User: The target is polyketide cyclase: MSRIRGTLDIARPVEEVFDFVADQRNEPAYNPRMTASTMLTDGPVGVGTRFAATVLSRGKPLGVTIEVTGFDRPRRMATRSVMAGAVVEGEVRLEPTSGGTRFSWDWTVTLGGPGRFAGPAIALIGRHQERTIWTGLKHHLEQDVSGEAQGEKRADAQRDETERHGVDG
The starting minibinder is: SLTREEVEEELGRIASEHLYTGSTAGFLRDYGRLYERIKDSDDPAILRAARDAYRAYVIFSLFYP

Advisor: Every structure and outcome here is a prediction, and none rests on measured binding.

User: Is a candidate with E10Q, A15L and R55K worth synthesizing for tighter binding?

Advisor: Likely yes: it is predicted to bind better and becomes the parent sequence. In helix 1, L15 meets target I125 as alanine does, but offers more hydrophobic surface, while position 10 still has no lasting contact. In helix 3, K55 now grazes target F117, and binder D52, I59 and F60 gain contacts with target P120, F117 and A118, respectively. This candidate alone cannot separate the three replacements.

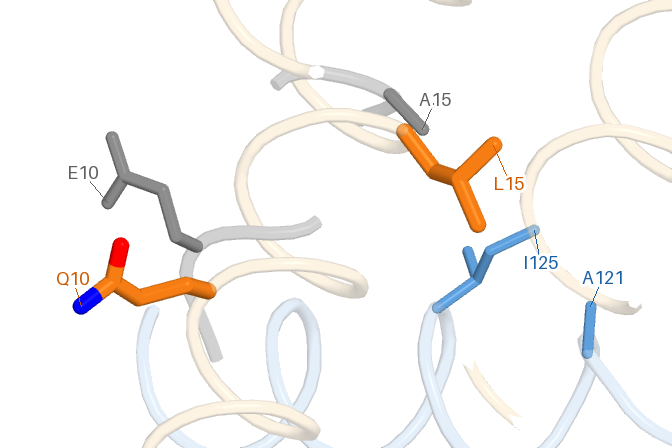
A15L and E10Q with target A121 and I125, showing old side chains in gray, new ones in orange and target residues in blue. Throughout, dashed lines are the polar contacts of just the one model drawn; the discussion ignores those that don't recur across predictions.

User: Is binding enhanced by D30E?

Advisor: Yes, predicted binding is greatly enhanced, and E30 joins the parent sequence. Neither acid at this helix 2 position holds a steady target contact. Elsewhere, binder H18 gains a hydrogen bond to target R58, and binder L19 settles against target I125. The effect appears indirect, and the contacts do not reveal its cause.

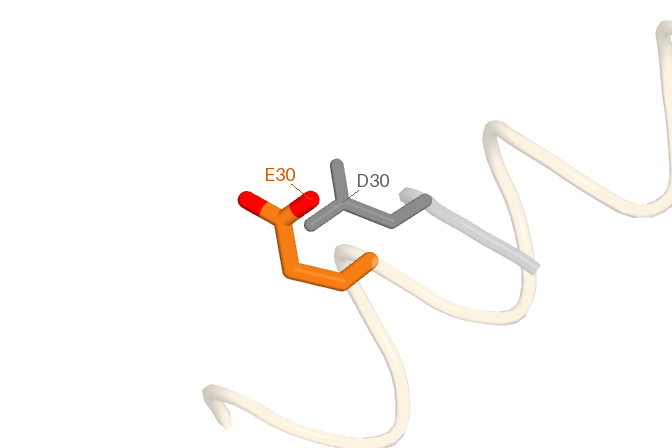
D30E, with no target residue near enough to draw.

User: Does the candidate with E9D and L15F bind worse than the parent sequence?

Advisor: Yes, it is predicted to be far worse, with no reliable bound arrangement. In the parent's first helix, E9 hydrogen-bonds to target H128 and L15 rests on target I125. Aspartate may be too short to reach, or phenylalanine too bulky to fit.

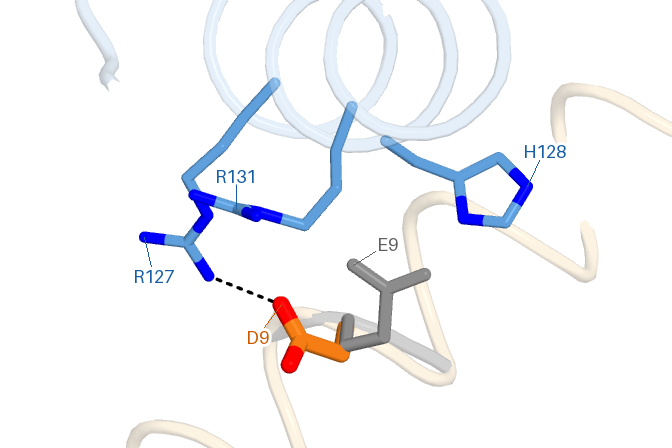
E9D with target R127, H128 and R131.

User: Tell me whether L19K, I59L and P65S improve affinity.

Advisor: No, predicted affinity drops sharply, and the binder's placement becomes uncertain. The parent's L19 pairs its backbone with target R58 and covers target I125. Its I59, in helix 3, lies against target P114, F117 and A118, while its terminal P65 brushes target R58. A lysine charge beside a hydrophobic residue is a plausible cost, though the other replacements may contribute.

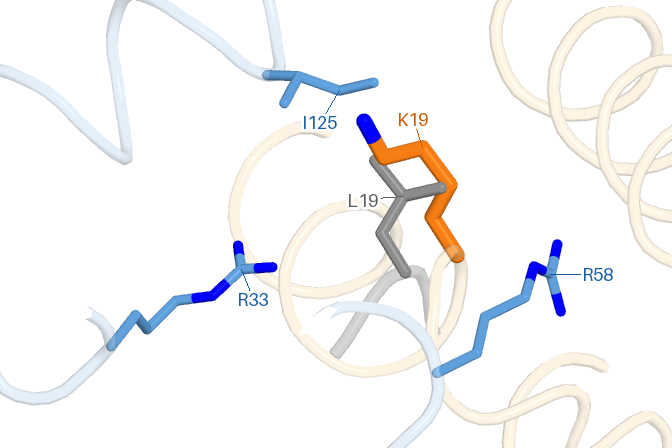
L19K overlaid on the parent's pose, with target R33, R58 and I125.

User: Do L15I and Y20W improve binding, or are they a liability?

Advisor: Together they are a large predicted liability. At the end of helix 1, Y20 lies against target R33 and L56 and makes backbone hydrogen bonds with target R58 and G59. Tryptophan keeps only the R33 and G59 contacts. I15 still meets target I125, but binder L19 loses that contact, and binder H18 loses its bond to R58. Either new shape could unsettle this stretch of helix.

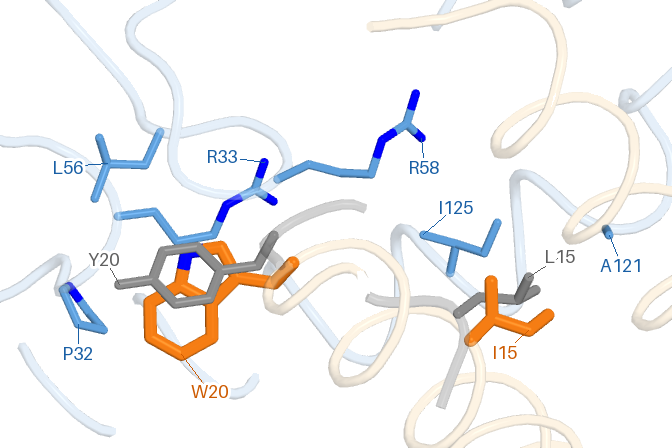
Y20W and L15I with target P32, R33, L56, R58, A121 and I125.

User: L15V: good idea or bad idea for binding?

Advisor: Bad idea; computed binding drops a long way. Valine still touches target I125, yet binder H18 again loses its bond to target R58, and binder L19 its contact with I125. A shorter, beta-branched side chain may fill the space less well and support the helix less than leucine does.

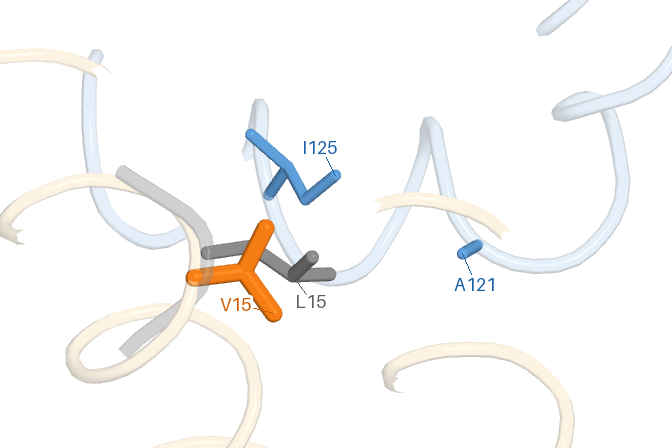
L15V with target A121 and I125.

User: If I want tighter binding, is a candidate with Y20F, A56L and Y64E worth making?

Advisor: No, it is expected to bind far worse, and no dependable complex emerges. Y20F removes the hydroxyl from the ring beside target R33 and L56. A56L adds bulk where helix 3 skims target A118 and A121. Y64E replaces a tail residue that rests on target P114 and G115 and hydrogen-bonds to target R58, G112 and G115. Any of these could be responsible.

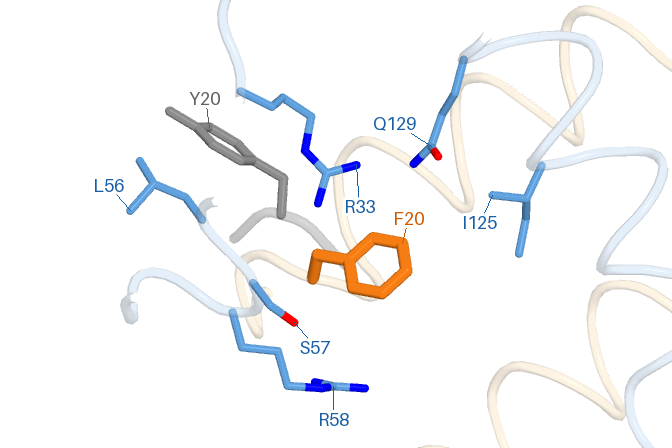
Y20F overlaid on the parent's pose, with target R33, L56, S57, R58, I125 and Q129.

User: Do E9M and A49P enhance binding?

Advisor: No, predicted binding is diminished. Methionine cannot keep glutamate's hydrogen bond to target H128 and only grazes that residue. Position 49 lightly touches target L124 either way, but proline lacks a backbone hydrogen-bond donor and may disturb helix 3.

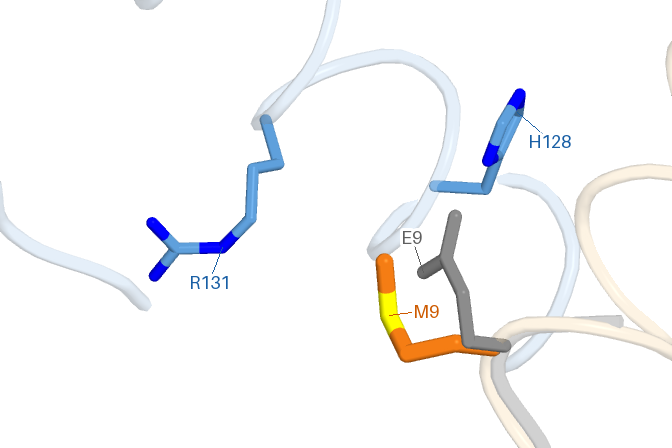
E9M with target H128 and R131.

User: Is the S16D candidate a worse binder than the parent sequence?

Advisor: Yes, far worse in the prediction. Serine in helix 1 sits against target Q129. Aspartate keeps that contact and adds a hydrogen bond to it, a salt bridge with target R33 and packing against target H128. However, binder H18 loses its bond to target R58, and binder L19 comes off target I125. The new polar contacts may come at the expense of the neighboring fit.

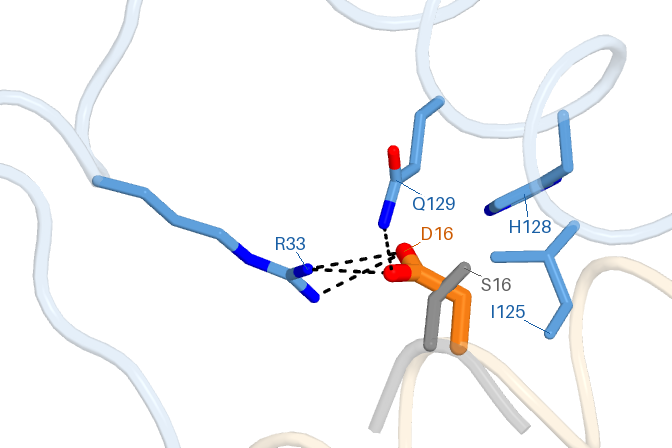
S16D with target R33, I125, H128 and Q129.

User: Can you tell me whether L15A improves affinity?

Advisor: No, modelled affinity falls steeply. Alanine still touches target I125, but the bond from binder H18 to target R58 disappears. Undoing this one earlier replacement shows that leucine matters in the parent sequence, probably because it fills the space more completely.

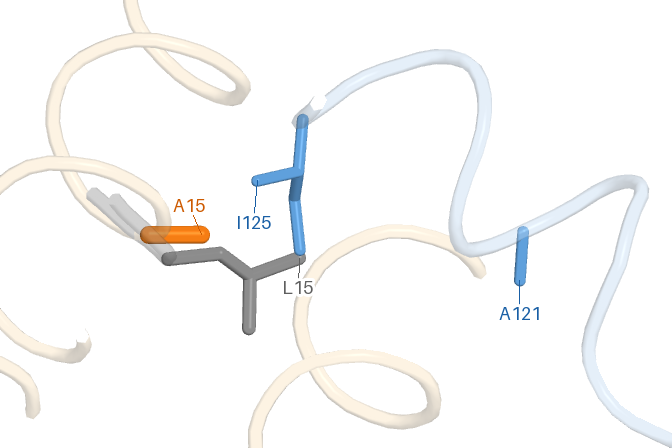
L15A with target A121 and I125.

User: Are E9F, D52L and A56I an improvement or a liability?

Advisor: They are a severe predicted liability, leaving no trustworthy binding mode. E9F removes the group that hydrogen-bonds to target H128. In helix 3, D52L replaces an acid lying against target P120, and A56I may crowd target A118 and A121. Extra hydrophobic bulk does not seem to be enough.

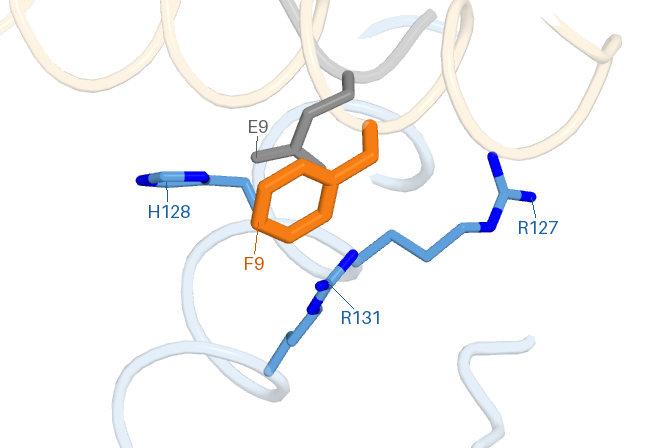
E9F with target R127, H128 and R131.

User: T21Y with I59R: good idea or bad idea?

Advisor: Bad idea; predicted binding plunges, and the binder cannot be placed with confidence. The parent's T21, ending helix 1, only brushes target R58 and G59, and tyrosine may not fit there. I59R brings a charge to the nonpolar patch of target P114, F117 and A118, a likely mismatch, although neither replacement is tested alone.

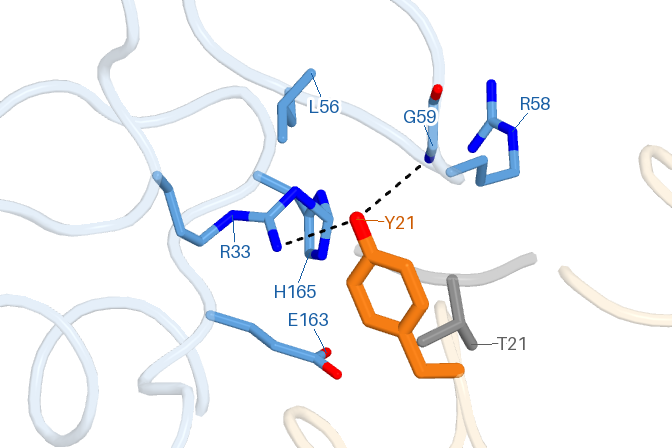
T21Y with target R33, L56, R58, G59, E163 and H165.

User: Is G22W worth synthesizing to tighten binding?

Advisor: No, it is predicted to bind much worse. The loop glycine skims target R58, whereas tryptophan presses against it, and binder H18 loses its hydrogen bond to that arginine. The large ring may crowd the area, or the loop may need glycine's backbone freedom.

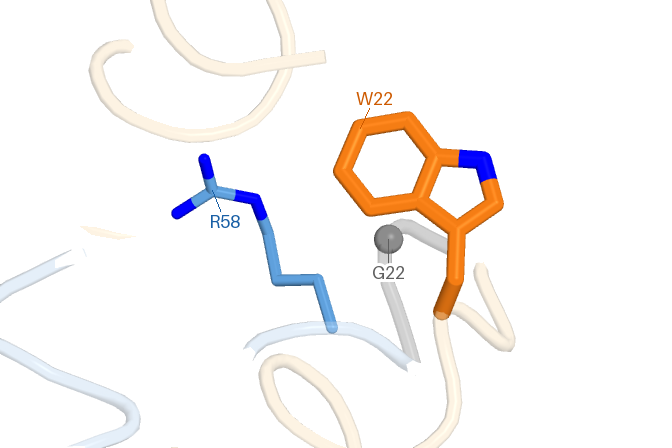
G22W with target R58.

User: Is binding enhanced by S16Q, I59M and Y64E?

Advisor: No, computed binding is greatly diminished, with no convincing bound structure. S16Q lengthens the side chain facing target Q129, and I59M puts a more flexible one at target P114, F117 and A118. Y64E removes the ring lying on target P114 and G115. Both candidates carrying Y64E fare badly, which makes it suspect without isolating it.

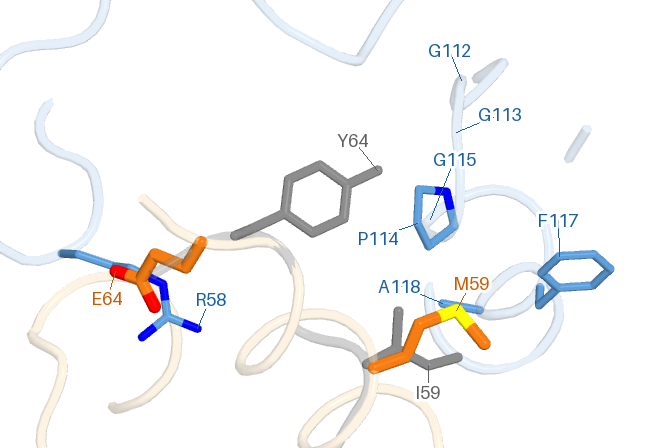
Y64E and I59M overlaid on the parent's pose, with target R58, G112, G113, P114, G115, F117 and A118.

User: Do E9Y and F60W make binding worse than in the parent sequence?

Advisor: Yes, predicted binding is far worse, and the bound geometry is unresolved. The parent's F60, in helix 3, fits against target A118 and I125, where tryptophan may be too large. E9Y also gives up the glutamate that bonds to target H128, so the cause stays ambiguous.

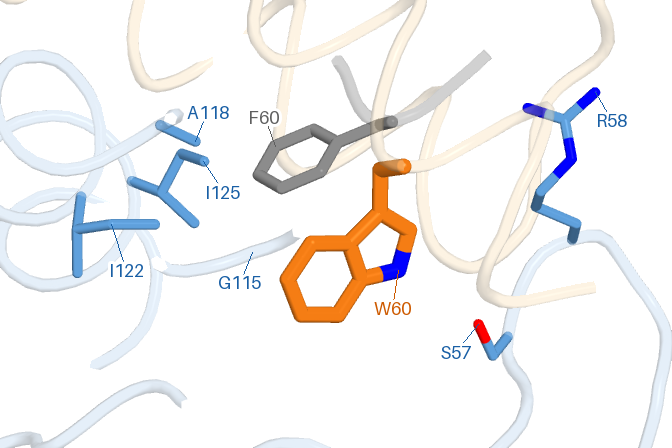
F60W with target S57, R58, G115, A118, I122 and I125.

User: Tell me whether H18Y and F63H improve affinity.

Advisor: Yes, predicted affinity improves, and both replacements enter the parent sequence. In helix 1, Y18 only grazes target R58, giving up histidine's packing and hydrogen bond. In helix 3, H63 rests on target P114 as phenylalanine does. These contacts do not explain the gain, but they suggest that the H18 bond lost in several poorer candidates is not itself essential.

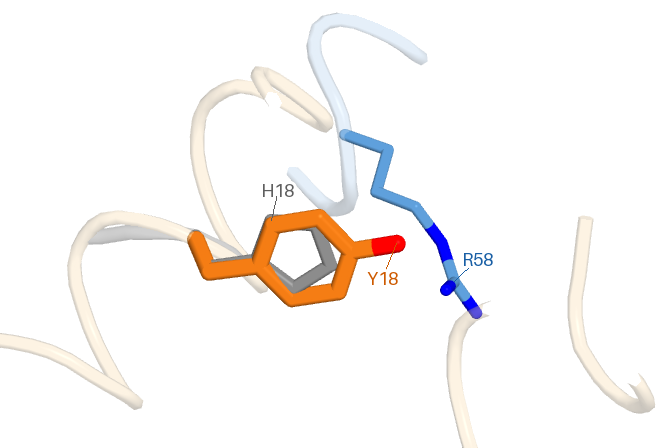
H18Y with target R58.

User: Does Y54F improve binding, or is it a liability?

Advisor: Neither; it is predicted to be about neutral, so the parent sequence keeps Y54. Neither ring at this helix 3 position makes lasting contact with the target. Binder F60 gains a backbone hydrogen bond to target R58, with no evident benefit.

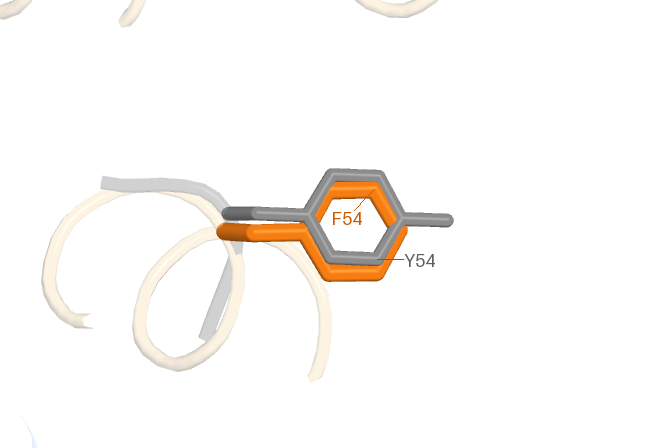
Y54F, with no target residue near enough to draw.

User: Which design is best overall, and what does this target want from a binder?

Advisor: The best design carries E10Q, A15L, H18Y, D30E, R55K and F63H. It is predicted to bind far better than the start, with a confidently modelled interface. Its sequence is: SLTREEVEEQLGRILSEYLYTGSTAGFLREYGRLYERIKDSDDPAILRAARDAYKAYVIFSLHYP

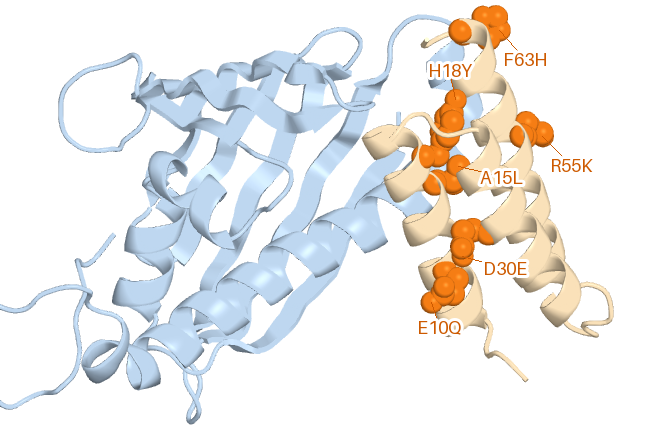
The final complex, with the target in pale blue, the binder in pale orange and side chains that differ from the start as orange spheres.

The predictions favor a first helix with leucines at 15 and 19 against target I125, and L11 against target L124. Position 15 has the clearest evidence, since alanine and valine each do far worse. Polar binder residues flank these leucines: E8 forms a salt bridge with target R127, E9 and R13 meet target H128, and a small, neutral S16 faces target Q129. Binder L19 and Y20 make backbone bonds to the target's R58–G59 loop, while Y20 also lies against target R33 and L56.

In helix 3, the favored design keeps hydrophobic I59 on target P114, F117 and A118, and F60 on target A118 and I125. Binder D52 meets target P120, a ring at 63 covers target P114, and the tail's Y64 holds target R58. Away from the interface, glutamate is strongly favored over aspartate at binder position 30, and Y18 and H63 are supported as a pair.

The predictions argue against shrinking binder L15, placing aspartate at 16 or putting tryptophan at 22. More tentatively, because these replacements come in groups, they disfavor losing E9, adding charge at 19, 59 or 64, enlarging 15, 20, 21, 56 or 60, and introducing proline at 49.